User: How can a minibinder grip a site where a proline, a leucine and aromatic rings lie among charged side chains? The target is methylated-DNA--protein-cysteine methyltransferase from Malacalcyonacea.

Target sequence: MEEVHIVDSPLGHIRITYNNKGIKGVKFTKDPDKTSSVNNPNNENLQLAVKWFEAYFRDPNETKSMKFPTLDMEAHNGKAFMCKVWNVLKDRIGPGQTISYGELAKLCGSPKAARAVGQAMKTNPFTIFVPCHRVINASGEMGNYSSGVDKKQWLLKHEGEDFSTPTK

Starting binder: SLPPLTQEEIMEAYLRFKNAMRRYRRGDLDERERIFGEMLELYRRYRDRPRAEQLFRFPLNEAVREVLERIAETGDVSEIRRFLEQ

This is the structural model for those sequences.
Amino acid sequence: MEEVHIVDSPLGHIRITYNNKGIKGVKFTKDPDKTSSVNNPNNENLQLAVKWFEAYFRDPNETKSMKFPTLDMEAHNGKAFMCKVWNVLKDRIGPGQTISYGELAKLCGSPKAARAVGQAMKTNPFTIFVPCHRVINASGEMGNYSSGVDKKQWLLKHEGEDFSTPTK
Amino acid sequence: SLPPLTQEEIMEAYLRFKNAMRRYRRGDLDERERIFGEMLELYRRYRDRPRAEQLFRFPLNEAVREVLERIAETGDVSEIRRFLEQ
Repeated sequence: MEEVHIVDSPLGHIRITYNNKGIKGVKFTKDPDKTSSVNNPNNENLQLAVKWFEAYFRDPNETKSMKFPTLDMEAHNGKAFMCKVWNVLKDRIGPGQTISYGELAKLCGSPKAARAVGQAMKTNPFTIFVPCHRVINASGEMGNYSSGVDKKQWLLKHEGEDFSTPTK
Repeated sequence: SLPPLTQEEIMEAYLRFKNAMRRYRRGDLDERERIFGEMLELYRRYRDRPRAEQLFRFPLNEAVREVLERIAETGDVSEIRRFLEQ
């Protein structure tokens, strides 16, 4: 059974979709339906996710030692390369670090796949948990973000990186 | 009656509180008193606007937030020094 919980953040409302296998999705939402929000105290992965977000917004470095919720990657079946990219990014690129699309492709064992890495960033089902905001252009420019460039810049500044607003 | 904070205002002000708290944790007693005064001014500026709760809940530790709230209610700024000397 799939349930939804809405949490507040300095970036707006965050919609967490979860089931008995783990977290199915995380995304920003402008129009939260809080009446259908369910904070199930007995779902361990939801409680881990809520505590993780509290710590992350307080200070991202607190999350480095925290137990991480299980992400239900199998809910996104049929996207094997994208799941590899999401896992590598989640496991290897921490707060205060950035990586280019091409470098991430190399890290995933597919050095010519920078375009496919870009597609994986656009379809990231686990906003912030899979830190696609940390993926930047080879030029060192911030680049785009599915939730908006303002949020990407904010997240990077929050993590200790200072990027200017893109000129393009 | 006061207008709600916009999303842009929340995003910017949140980082101002977080940066102030970072400087506060690194400072000596004199620096902490000055930075506490800065945080109090920011708190007074935003506390009565709708949606302000996000600015205070997470970037501040609970003890600092409680003292800020008490001083904003009472006007007794001598509490800053008493808090820091404990």

Model: It has to cover the nonpolar surface while leaving polar groups with partners or water. The starting binder lays its first helix across the target's Pro10–Leu11 loop and the helix bearing Trp154 and His158. All structures and changes in binding described here are computed, not measured.

User: What happens with Tyr14→Lys and Phe58→Leu?

Model: Binder Tyr14, in the first helix, rests on target Pro10 and Trp154 and hydrogen-bonds to the Phe57 backbone. Binder Phe58, in a loop, contacts target Glu54. Predicted affinity decreases, so the starting design remains the current lead. No reliable pose emerges, though losing aromatic surface is a plausible cause.

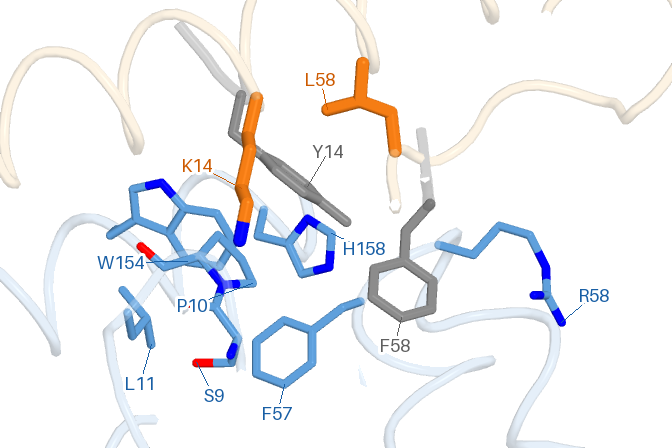
Tyr14→Lys and Phe58→Leu overlaid on the earlier pose near target Pro10, Phe57 and Trp154, with old side chains gray, new ones orange and target residues blue. Each close-up shows one of several predicted models, with close polar atoms joined by dashes; the discussion ignores those that don't recur across predictions.

User: And Gln7→Asp?

Model: Gln7, early in the binder's first helix, hydrogen-bonds to the backbone of target Pro10 and touches Leu11. The design is predicted to bind more weakly and is set aside. Its placement is uncertain, but aspartate is shorter and lacks the amide that probably donates that bond.

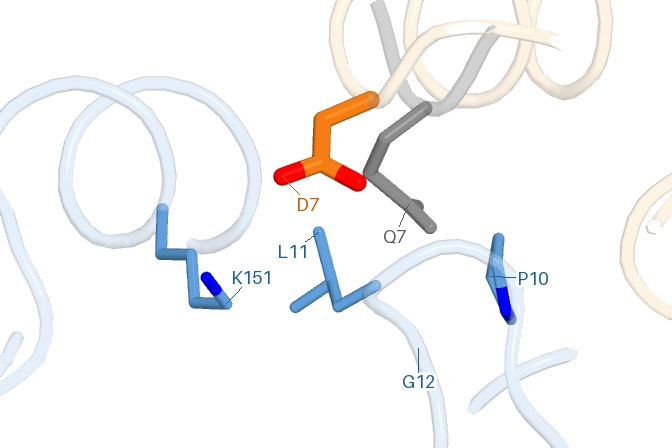
Gln7→Asp beside target Pro10, Leu11 and Lys151.

User: What does Lys18→Thr do?

Model: Binder Lys18, further along that helix, lies against target His158 and hydrogen-bonds to its side chain and backbone. Predicted affinity increases, making this the current lead. Thr18 touches His158 without those bonds, while binder Arg22 now bonds to the His158 backbone and binder Arg25 forms a salt bridge with target Asp59. These gains may outweigh the losses, which include binder Gln7's contact with target Leu11.

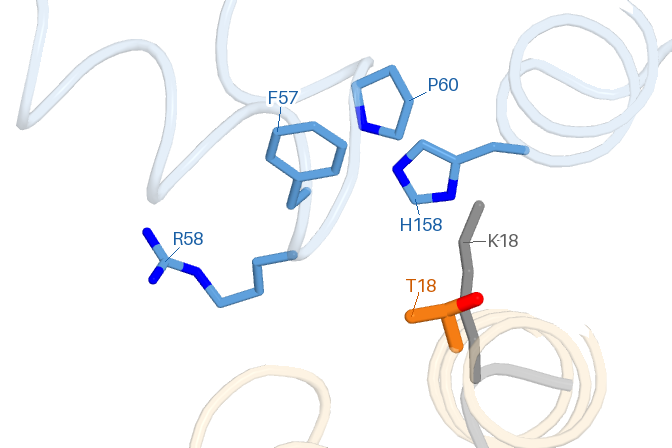
Lys18→Thr near target Phe57, Arg58 and His158.

User: How about Gln7→Arg, Arg22→Leu and Phe58→His?

Model: Binder Gln7 and Arg22 bond to the target backbone at Pro10 and His158 respectively, and binder Phe58 grazes target Arg58. The combination is predicted to be severely damaging and is dropped. Disrupting both backbone bonds could explain this, but there is no dependable pose to check.

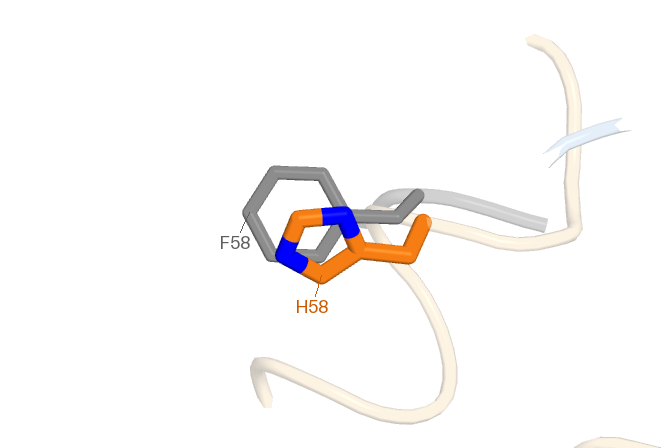
Phe58→His overlaid on the earlier pose, with no target residue close enough to draw.

User: What follows from Leu15→His?

Model: Leu15, in the binder's first helix, nestles against target Trp154, Lys157 and His158. Predicted affinity decreases, so leucine stays. The histidine keeps those neighbours and adds a hydrogen bond to His158, but binder Arg22 and Arg25 lose their links to the target. The new bond apparently cannot repay those losses and the cost of burying a polar ring.

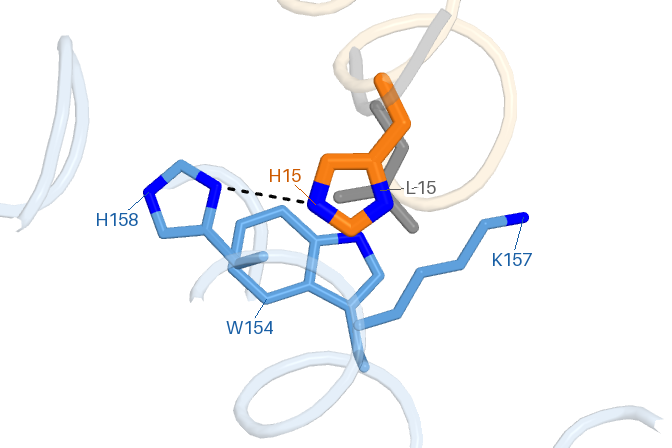
Leu15→His against target Trp154, Lys157 and His158.

User: And Met11→Ser, Tyr14→Phe and Gln54→Glu together?

Model: Binder Met11, in the first helix, contacts target Leu11 and Trp154, with a backbone hydrogen bond to the latter. Binder Tyr14 covers target Pro10, Phe57 and Trp154, while Gln54, in the third helix, skims target Ser9 and Pro10. This design is predicted to bind far more weakly and is discarded. Its pose is unresolved. Losing methionine's nonpolar bulk may matter, but no edit can be singled out.

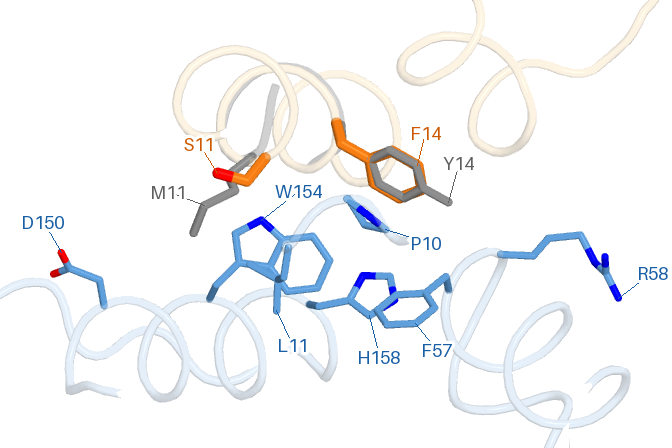
Tyr14→Phe and Met11→Ser near target Pro10, Leu11 and Trp154.

User: What about Ile10→Glu?

Model: Ile10, in the binder's first helix, leans on target Pro10. Predicted affinity decreases sharply, and isoleucine is retained. The new contacts are uncertain, but a carboxylate probably makes a poor partner for proline's nonpolar ring.

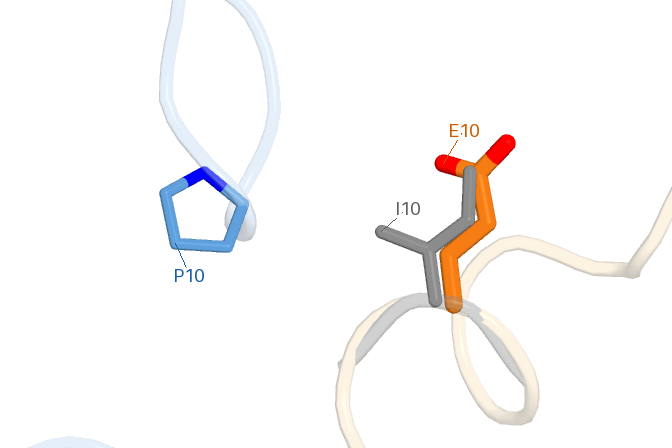
Ile10→Glu overlaid on the earlier pose beside target Pro10.

User: How do Gly27→Ala and Phe58→Trp fare?

Model: Both sit in binder loops, where Gly27 has no lasting target contact and Phe58 only brushes target Arg58. The pair is predicted to be advantageous and joins the current lead. Trp58 settles against target Ser9, Pro10 and Phe57, while Ala27 finds no steady partner. The larger ring plausibly covers more surface, though alanine could also help by stiffening its loop.

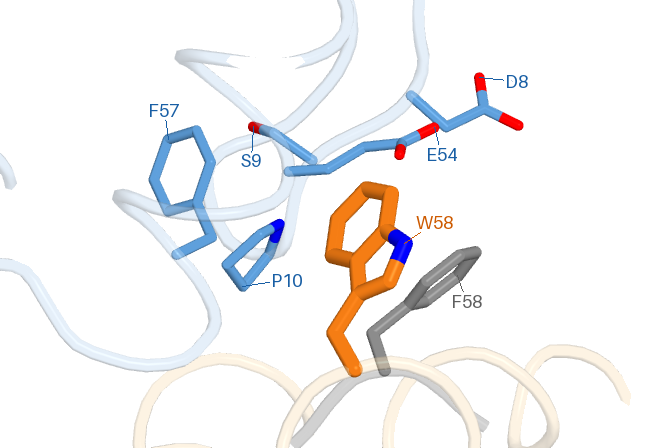
Phe58→Trp near target Ser9, Pro10 and Phe57.

User: What comes of Tyr14→Phe, Thr18→Lys and Glu69→Asp?

Model: Binder Tyr14 still covers target Pro10, Phe57 and Trp154 and bonds to the Phe57 backbone. Binder Thr18 only skims target Phe57, Arg58 and His158, and Glu69, in the fourth helix, has no steady target contact. The design is predicted to bind more tightly and becomes the current lead.

Phe14 meets target Pro10, Trp154 and His158, and Lys18 recovers its bonds to His158. Binder Gln7, Met11 and Gln54 gain contacts with target Leu11, Asp150 and Asp8 respectively, while binder Arg22 and Arg25 lose theirs. The tyrosine hydroxyl seems dispensable, and the preference at position 18 may depend on the surrounding residues.

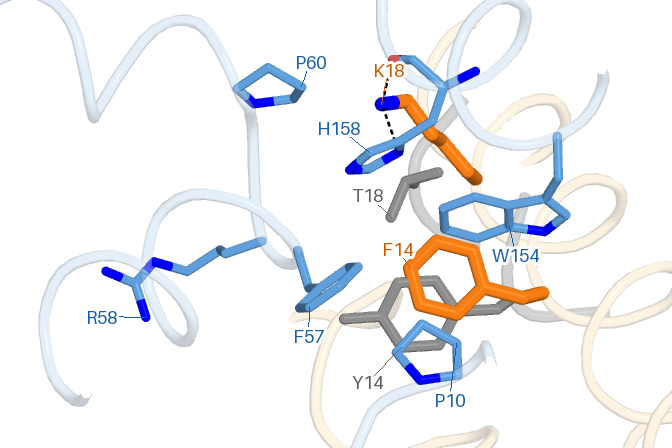
Tyr14→Phe and Thr18→Lys near target Pro10, Trp154 and His158.

User: And Phe14→Leu, Leu15→Phe and Gln54→Lys?

Model: Binder Phe14 and Leu15 together cover target Pro10, Trp154, Lys157 and His158, and binder Gln54 touches target Asp8. Predicted affinity decreases greatly, so none of the edits is kept. No pose is trustworthy, but the neighbouring ring and branched chain may not fit each other's spaces.

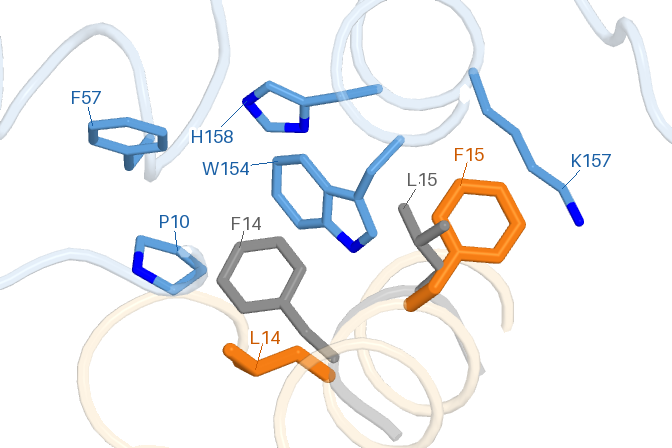
Leu15→Phe and Phe14→Leu near target Pro10, Trp154 and Lys157.

User: What happens with Gln7→Leu and Phe14→Met?

Model: Binder Gln7 bonds to the target's Pro10 backbone and touches Leu11, while binder Phe14 spans target Pro10, Trp154 and His158. The pair is predicted to be very damaging, and the current lead stands. Leu7 keeps only the Leu11 contact, Met14 misses His158, and binder Met11 loses target Lys151. Nonpolar character alone seems insufficient to replace the amide and the ring together.

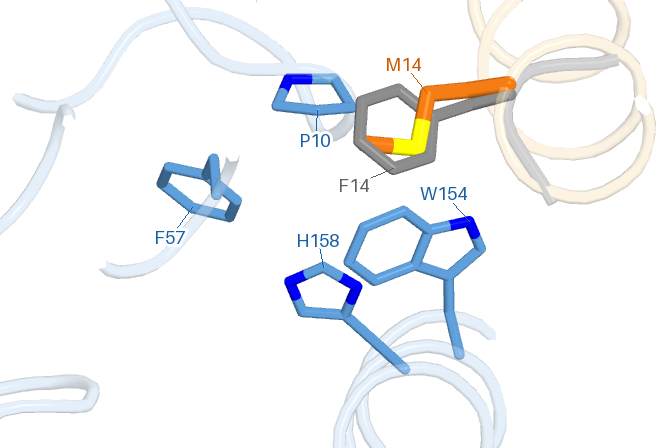
Phe14→Met near target Pro10, Trp154 and His158.

User: What about Arg22→Lys?

Model: Binder Arg22, in the first helix, now has no persistent target partner. The edit is predicted to be tolerated, with affinity about unchanged, and is not adopted. Lysine finds no partner either and preserves the charge, which probably explains the result.

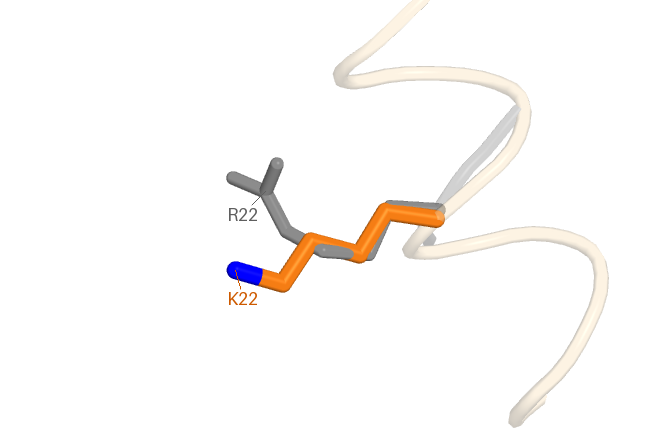
Arg22→Lys, with no target residue close enough to draw.

User: How about Pro3→Asp, Lys18→Phe and Trp58→Glu?

Model: Binder Pro3, in a loop, has no steady contact, and binder Lys18 bonds to target His158. Binder Trp58 now covers target Asp8 through Pro10, Glu54, Phe57 and Arg58, and hydrogen-bonds to Glu54. The design is predicted to bind much more weakly and is dropped. Its placement is unclear, but it removes a broad ring and lysine's donor group, and the new glutamate may repel the target's nearby acids.

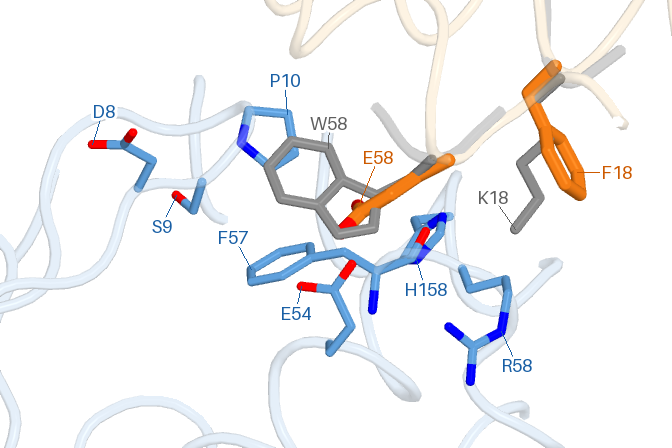
Trp58→Glu and Lys18→Phe overlaid on the earlier pose near target Asp8, Glu54 and His158.

User: And Asn61→Ser with Ala63→Glu?

Model: Neither binder Asn61, in a loop, nor Ala63, in the fourth helix, touches the target consistently. Predicted affinity increases, and both edits enter the current lead. The new residues also lack steady partners, so the contacts do not explain the gain.

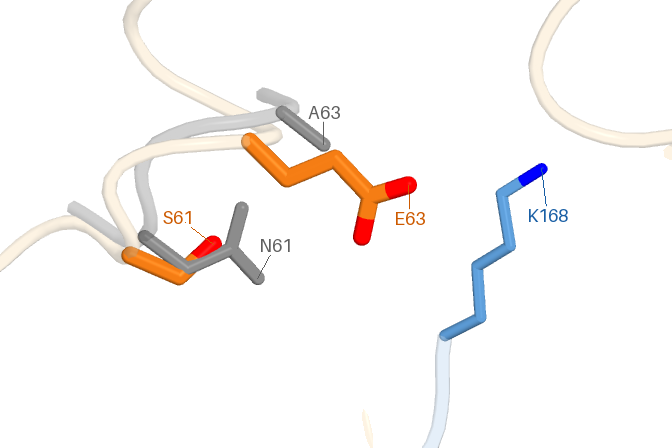
Ala63→Glu and Asn61→Ser, shown with target Lys168.

User: What do Met11→Ser and Lys18→Tyr do?

Model: Binder Met11 lies among target Leu11, Asp150, Lys151 and Trp154, and binder Lys18 bonds to target His158. The design is predicted to bind more weakly and is not kept. Ser11 retains only the backbone bond to Trp154, and Tyr18 touches His158 without bonding. New contacts from binder Gln7 to target Gly12 and binder Phe14 to target Phe57 apparently fail to compensate.

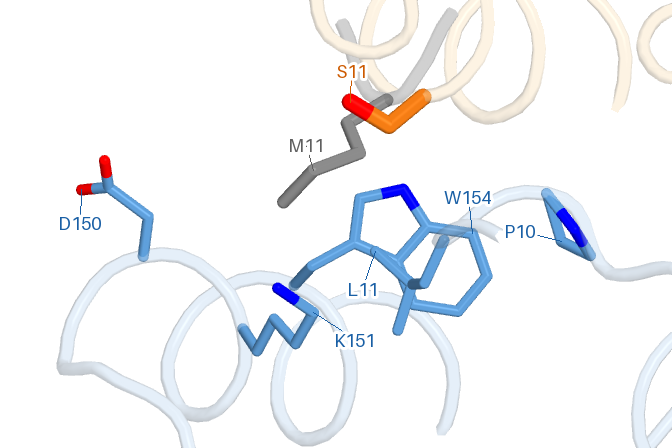
Met11→Ser near target Leu11, Asp150, Lys151 and Trp154.

User: What about Lys18→Ile, Arg25→Thr and Arg32→Glu?

Model: Binder Lys18 holds target His158, while Arg25 and Arg32, in the binder's first and second helices, lack steady target contacts. Predicted affinity decreases steeply, leaving the current lead in place. Ile18 touches target Arg58 instead. Binder Phe14 trades target His158 for Phe57, binder Trp58 trades target Pro10 for Val7, and binder Arg57 moves its salt bridge from target Glu54 to Asp8. This suggests that the interface shifts into a poorer fit.

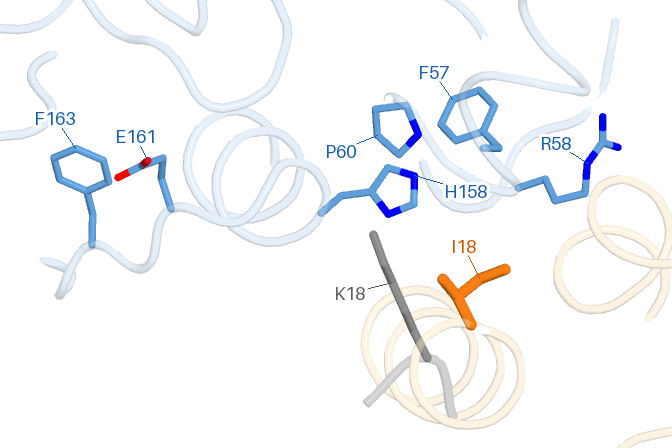
Lys18→Ile near target Phe57, Arg58 and His158.

User: Which design comes out best overall?

Model: It is the one carrying Tyr14→Phe, Gly27→Ala, Phe58→Trp, Asn61→Ser, Ala63→Glu and Glu69→Asp, with Lys18 restored. It is predicted to bind far more tightly than the start, and its interface is modelled with confidence.

Its sequence: SLPPLTQEEIMEAFLRFKNAMRRYRRADLDERERIFGEMLELYRRYRDRPRAEQLFRWPLSEEVREVLDRIAETGDVSEIRRFLEQ

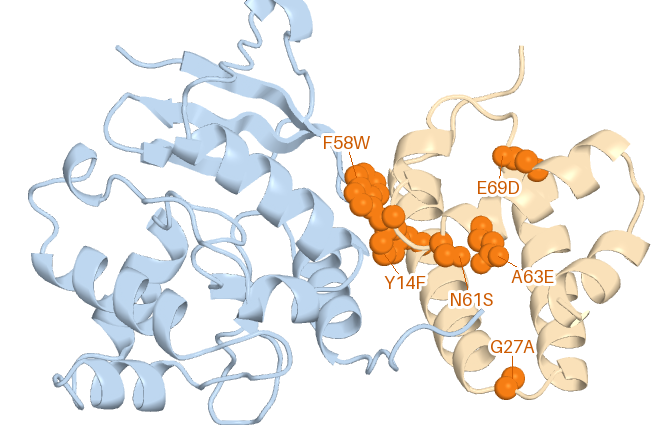
The whole final complex, with the target pale blue, the binder pale orange and side chains that differ from the start as orange spheres.

User: What does this target want from a binder?

Model: The predictions favor a helix face with a nonpolar middle and hydrogen-bonding ends. In the middle, binder Ile10, Met11, an aromatic ring at 14 and Leu15 cover the target's Pro10, Leu11, Trp154 and His158. At the ends, binder Gln7 bonds to the target's Pro10 backbone and binder Lys18 to target His158, although threonine at 18 is favored in an earlier background. Alongside, binder Trp58 spreads over target Pro10 and Phe57, and binder Arg57 pairs with target Glu54.

They disfavor acids at binder positions 7 and 10 and histidine at 15. With less certainty, because those edits come in groups, they also disfavor a small side chain at 11, a nonaromatic one at 14 or 58, and a bulky hydrophobic one at 18.